Researcher: The target is precorrin-2 dehydrogenase from Eubacteriales Family XIII. Incertae Sedis.

Target sequence: MEHSSYFPLFVDLGRKKILFFGGGKIATRRIGVMSKFTNNIYLISPRATEILDEMSRKNQINWIRDSYDPSYLEDADVVFAATGDPDTDQKIVNHCRERNILVNAASNHQLCDFYFPAVIDKNQTVIGINGSGVDHSGVKELRIRIEEMLDEEYQHENKQDCHGRQK

Starting minibinder: SQEAIDNGFLQLLIDILNYPDNAEEAQKVRPFLLKEFQRWMESAGFSKKLQKELTKEFYEVFEETVENFFGPNGPGSPASADSDSDEDN

Predicted starting complex, target first:
């Protein structure tokens, strides 16, 4: 197996326009994480989960009730294709690549320009965890173990450290 | 305030969907999610009486949410070929 070329970067989302096509479970998980980093998230989907609907009503995201159309890609910086239809996701990927827009396709990891990591955000520390697309259960267990370790360290040190580790 | 309580439960719903992929996993991570919920209540400065009441609501909301999302009648979403994760797909 070749080494992965997927390099972990921390991206400033504060001035980026983020588009999600599809409002199902995958979009709900990812938007739930990303909304803590930016509110410039646009969900374009005819339907959405109750969680996404509530987030929209609280102005945490911008929900446009519509199907995919290439015109939505104007000014998009980052795109997530999670429509539940592989043919539509492929079309979105092709259109993004024509426009040099980074795209993640939930239906096929081979179509992704980047992966979405498990994210821990505690005490000014952000940790991204990715299992290279093949060991999903191990990543979830590792995430919980790391969070528990950080919670124990934090309680012991009375919220002292902005550098992550003190004893 | 009631707004703070509502936001805390919204975060719980997101966590229940985010950490497990199915009902069995949800039951395994419930102790962890309860601990995180308790930490939130402490950081919010809620009274011991309120924390006790919200802990009862935690269990009710948790079981209802797991059934709604992972039960036989859960919302439609793209099926994962891998039952444990959809991180990249």
């Amino acid at each position: 197996m070749e080494h992965s070329s997927y390099f972990p970067l921390f991206v400033d989302l504060g001035r980026k326009k983020i588009l999600f096509f599809g409002g199902g479970k995958i979009a709900t998980r990812r938007i739930g994480v990303m909304s803590k980093f930016t509110n410039n998230i646009y969900l374009i989907s005819p339907r959405a989960t109750e969680i996404l609907d509530e987030m929209s009503r609280k102005n945490q995201i911008n929900w446009i009730r519509d199907s995919y159309d290439p015109s939505y890609l104007e000014d998009a910086d980052v795109v997530f294709a999670a429509t539940g239809d592989p043919d539509t996701d492929q079309k979105i990927v092709n259109h993004c690549r024509e426009r040099n827009i980074l795209v993640n396709a939930a239906s096929n990891h081979q179509l992704c320009d980047f992966y979405f990591p498990a994210v821990i955000d505690k005490n000014q520390t952000v940790i991204g965890i990715n299992g290279s697309g093949v060991d999903h259960s191990g990543v979830k267990e590792l995430r919980i173990r790391i969070e528990e370790m950080l919670d124990e360290e934090y309680q012991h040190e009375n919220k002292q450290d902005c550098h992550g580790r003190q004893k | 305030s009631q707004e703070a309580i509502d936001n805390g439960f919204l975060q719980l719903l997101i966590d229940i969907l985010n950490y497990p992929d199915n009902a069995e996993e949800a039951q395994k991570v419930r102790p962890f999610l309860l601990k995180e919920f308790q930490r939130w209540m402490e950081s919010a400065g809620f009274s011991k009486k309120l924390q006790k009441e919200l802990t009862k609501e935690f269990y009710e909301v948790f079981e209802e949410t797991v059934e709604n999302f992972f039960g036989p009648n859960g919302p439609g979403s793209p099926a994962s070929a891998d039952s444990d994760s959809d991180e990249d797909n």

Modeller: Every structure and effect described here is a computed prediction, not a measurement.

Researcher: Binder L17, in helix 1, lies against target K25, T28 and R29, with a backbone hydrogen bond to R29. What does L17V do?

Modeller: Predicted binding is much stronger, making this the running best. Valine keeps the backbone bond but rests on target I51, which binder F69 leaves. Binder I14 reaches target M55, and binder N18 bonds to target R29 and R143. The shorter side chain may let helix 1 settle more closely.

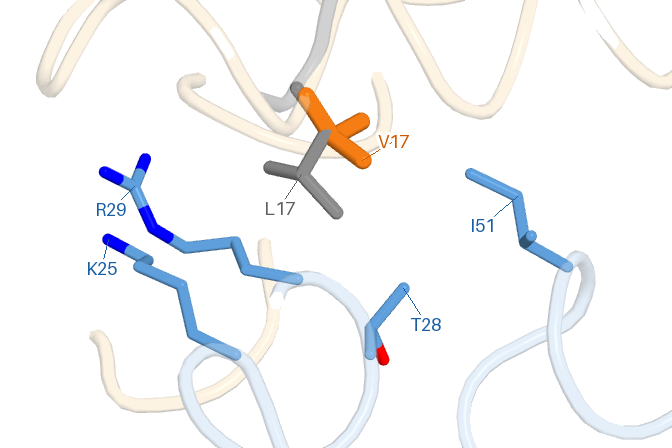
L17V beside target K25, T28, R29 and I51, with the old side chain gray, the new one orange and target residues blue. In every panel, a dashed line is a polar contact in that particular model; the text follows the consensus of the predictions, so the two can differ.

Researcher: Binder F69, in helix 3, now touches target K25 and T28. How does F69W fare?

Modeller: It strengthens predicted binding and is carried forward. Tryptophan keeps both contacts and adds target T49 and I51, so its larger ring system probably covers this patch more fully.

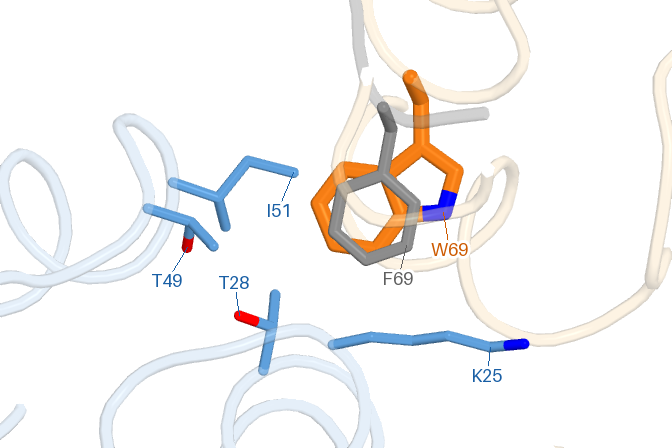
F69W with target K25, T28, T49 and I51.

Researcher: What about E87D, in the binder's tail, where glutamate forms salt bridges with target R29 and R30?

Modeller: Predicted binding is about the same, so E87 stays. Aspartate still pairs with target R29 and makes a backbone hydrogen bond with R30. Either acid seems adequate.

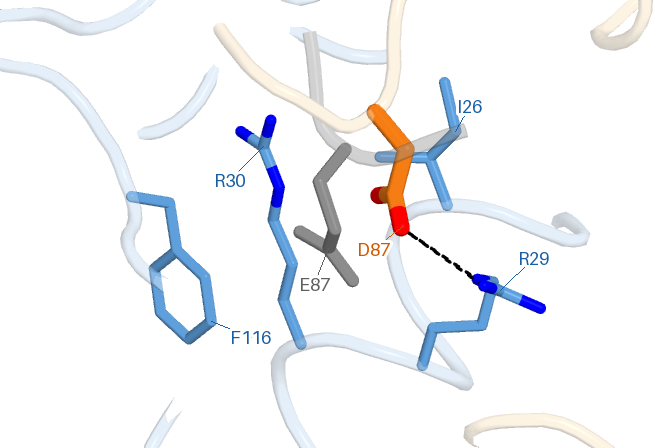
E87D with target I26, R29, R30 and F116.

Researcher: Binder V29, in helix 2, only grazes target I144. What happens with V29G?

Modeller: The candidate is predicted to bind more weakly and is set aside. Glycine has no consistent target contact, and despite some new contacts elsewhere, hydrogen bonds from binder N18 to target R29 and binder Y19 to target E147 disappear. Glycine may loosen the helix and disturb its neighbours.

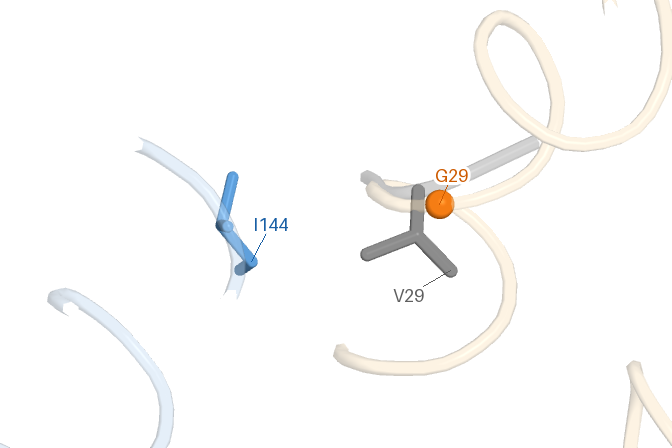
V29G with target I144.

Researcher: Binder E36, also in helix 2, pairs with target K122 but sits near target E147 and D151. And E36K?

Modeller: Predicted binding is stronger, and the replacement joins the running best. The lysine only brushes target E147, and the salt bridge is gone. Relieving repulsion between acids probably outweighs that loss. Elsewhere, binder Q11 gains a hydrogen bond to the target's own K36.

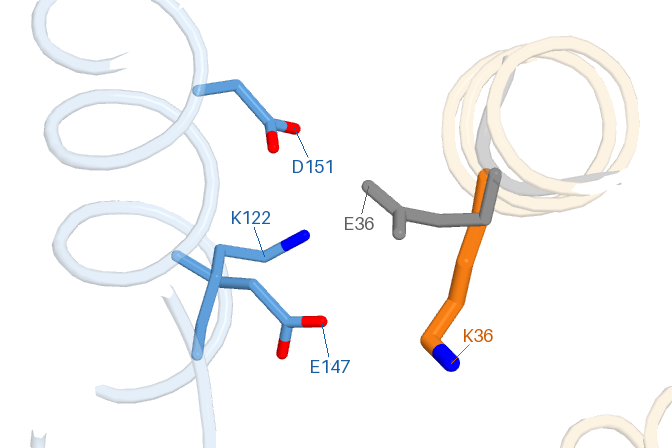
E36K with target K122, E147 and D151.

Researcher: In helix 1, binder L13 leans on target I51. Does L13K change anything?

Modeller: Predicted binding hardly moves, so leucine remains. Lysine keeps that contact and adds a salt bridge to target E54, but binder N18 and P20 lose hydrogen bonds, perhaps cancelling the gain.

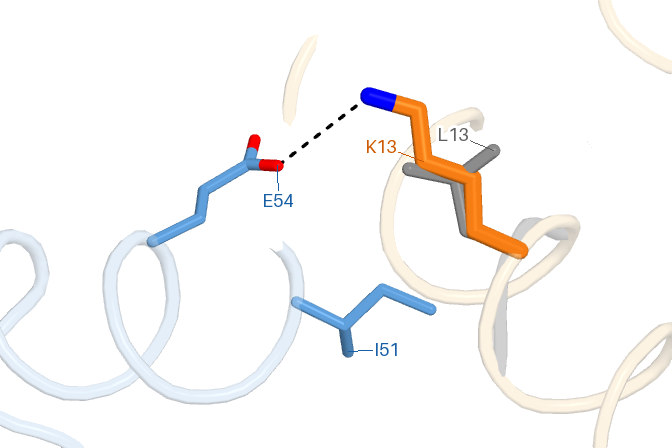
L13K with target I51 and E54.

Researcher: Binder P20, in the loop after helix 1, has a backbone hydrogen bond to target R29. What comes of P20A?

Modeller: There is no clear change in predicted binding, and proline stays. Alanine makes the same bond, suggesting the ring is dispensable, although binder N18 loses its backbone bond to target R29 and its bond to R143.

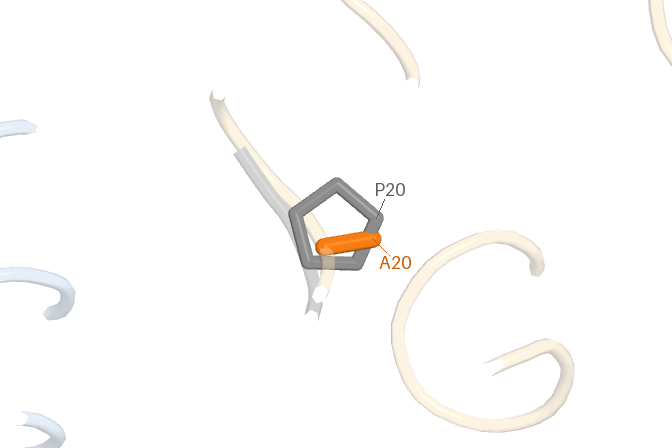
P20A, with no target residue near enough to draw.

Researcher: And P20D, at that same proline bonded to target R29?

Modeller: That weakens predicted binding and is not kept. The backbone bond survives. Binder N18 loses its own to target R29, but that also happens with alanine, so the contacts don't explain the difference. Another acid beside binder D21 might be unfavorable.

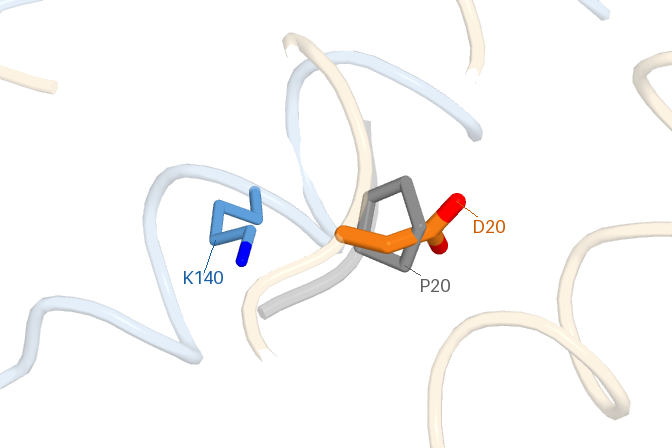
P20D with target K140.

Researcher: Binder F32, in helix 2, lies across target I144, E147 and E148. How does F32M compare?

Modeller: Predicted binding is weaker, so phenylalanine is retained. Methionine touches only target E147, and binder Y19 also comes away from target I144. A broad, rigid ring likely covers this helical surface better than a flexible chain.

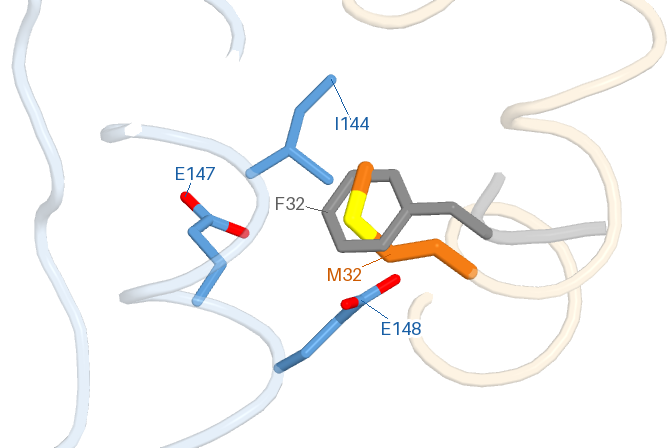
F32M with target I144, E147 and E148.

Researcher: Binder loop residue D21 forms salt bridges with target R29 and K140. What follows from D21V?

Modeller: Weaker predicted binding, leaving the running best unchanged. Valine still touches target K140 but cannot pair with either charge, and binder V17 and N18 lose backbone bonds to target R29. The acid appears to anchor this stretch.

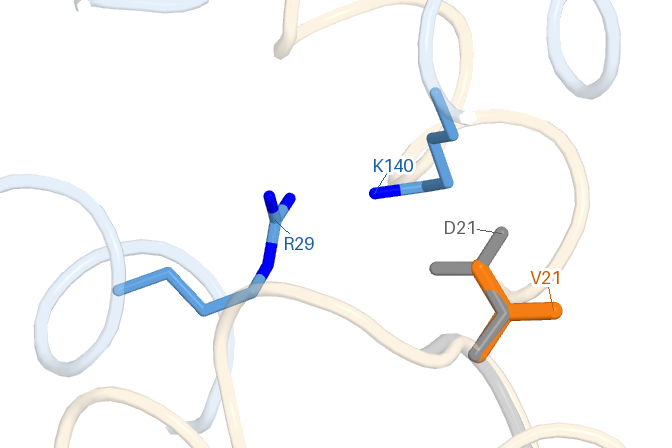
D21V with target R29 and K140.

Researcher: Binder Y19 ends helix 1, resting on target R143 and I144 and hydrogen bonding to E147. What does Y19Q give?

Modeller: Predicted binding is much weaker, and tyrosine stays. Glutamine makes only a backbone hydrogen bond with target R143. It presumably cannot match tyrosine's combination of a flat packing surface and a far-reaching hydroxyl.

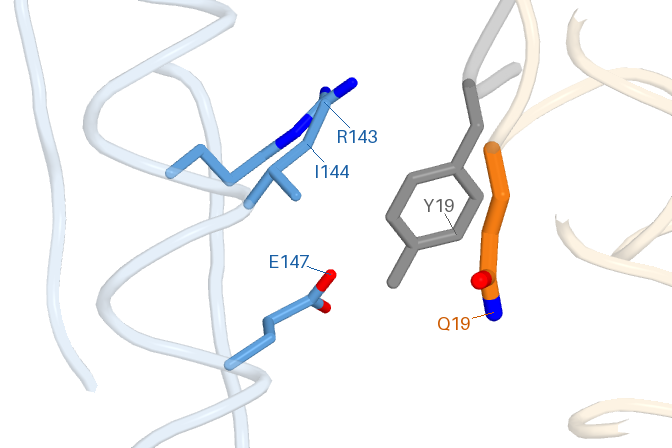
Y19Q with target R143, I144 and E147.

Researcher: Binder I14, in helix 1, nestles against target G32 and M55. What about I14S?

Modeller: This candidate is dropped, as predicted binding weakens. Serine still touches target G32 and bonds to its backbone, but loses M55, while binder V17 leaves target I51. The new bond apparently cannot replace the nonpolar bulk.

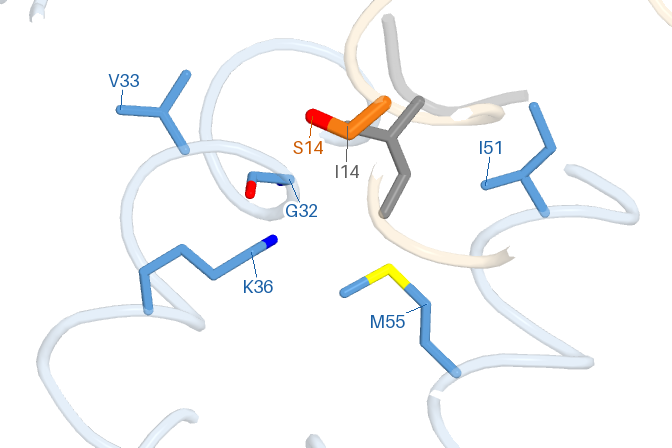
I14S with target G32, V33, K36, I51 and M55.

Researcher: Binder W69 spans target K25, T28, T49 and I51. How does W69Y do?

Modeller: Binding is predicted to be much weaker, so tryptophan remains. Tyrosine retains only target K25. Being aromatic seems insufficient: phenylalanine and tyrosine both cover less than tryptophan, and tyrosine's hydroxyl may also fit poorly here.

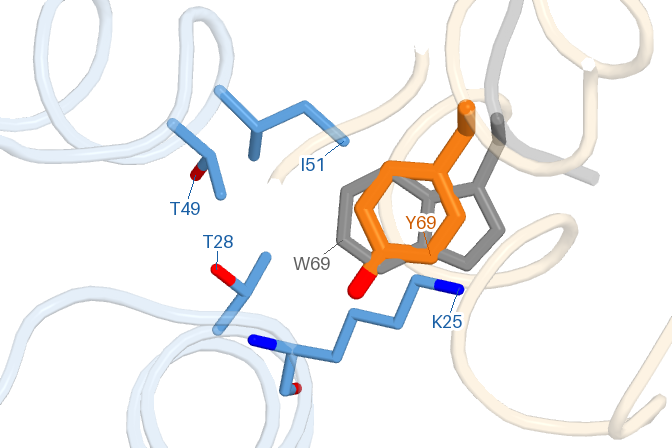
W69Y with target K25, T28, T49 and I51.

Researcher: In the binder's tail, S83 makes glancing contact with target K25. And S83Q?

Modeller: Predicted binding stays level, and serine is kept. Glutamine also just skims target K25, so its extra length seems to offer little.

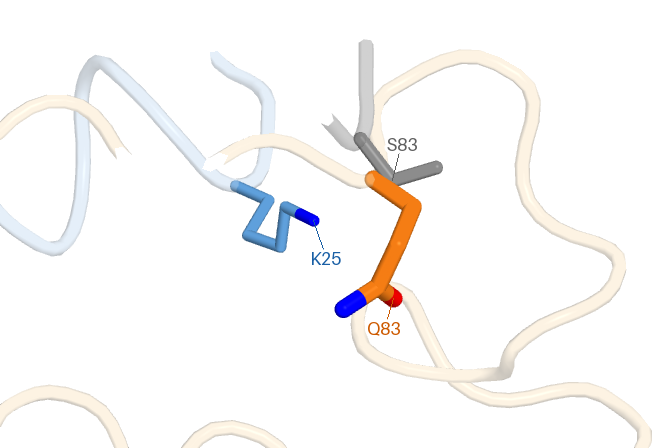
S83Q with target K25.

Researcher: The binder's terminal N89 has no settled target contact. What is the effect of N89Q?

Modeller: It leaves predicted binding essentially unchanged and is not adopted. Glutamine brushes target H109, I129, N130 and G131, probably too lightly to matter.

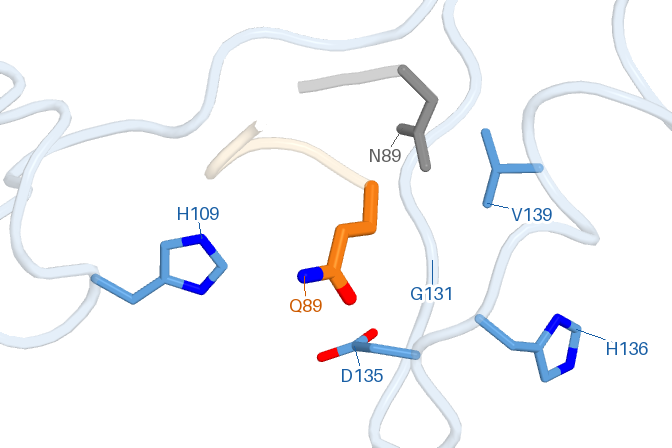
N89Q, with the old binder laid onto the new pose, near target H109, G131, D135, H136 and V139.

Researcher: Binder N18, in helix 1, hydrogen bonds with target R29 and R143. What does N18D do?

Modeller: Predicted binding is similar, so asparagine stays. Aspartate forms a salt bridge with target R143 but gives up the bonds to R29, plausibly an even trade.

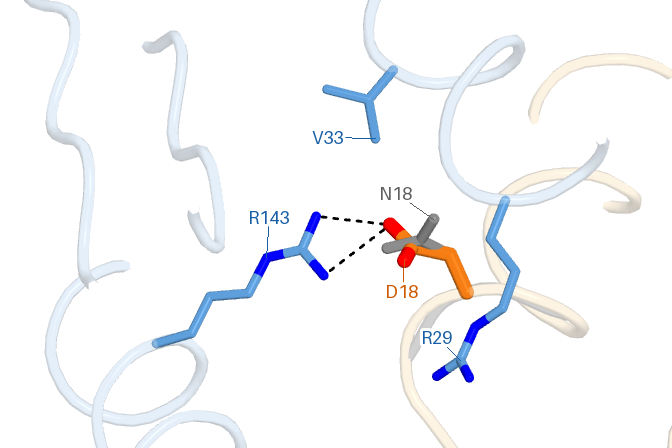
N18D with target R29, V33 and R143.

Researcher: Which candidate is best overall?

Modeller: L17V/E36K/F69W, with much stronger predicted binding than the start and a confidently modelled interface.

Its sequence is: SQEAIDNGFLQLLIDIVNYPDNAEEAQKVRPFLLKKFQRWMESAGFSKKLQKELTKEFYEVFEETVENWFGPNGPGSPASADSDSDEDN

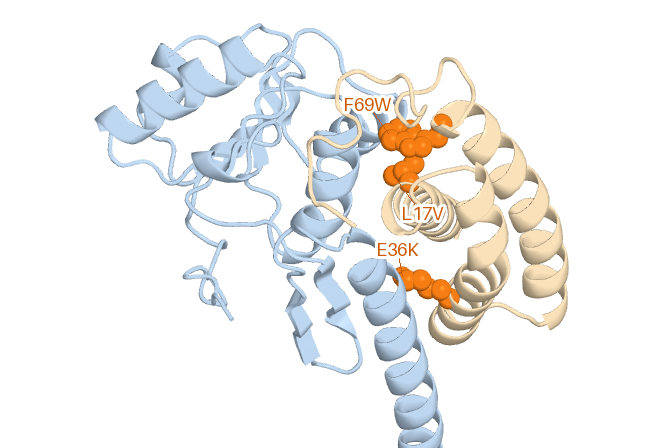
The whole final complex, with the target pale blue, the binder pale orange and the side chains of L17V/E36K/F69W as orange spheres.

Researcher: What does this target want from a binder?

Modeller: The predictions favor nonpolar side chains sized to the surface around target I51 and M55: compact valine at binder position 17, isoleucine at 14, and tryptophan at 69, which also covers target K25, T28 and T49. Along the target helix from R143 to E148, they favor the aromatic rings of binder Y19 and F32.

For charge, they favor an acid at binder position 21, between target R29 and K140, and lysine over glutamate at binder position 36, near target E147 and D151. They disfavor glycine at binder position 29, aspartate at 20, and smaller or more polar side chains at 14, 19, 32 and 69. The tail replacements make little predicted difference, as do new salt bridges that come at the cost of existing hydrogen bonds.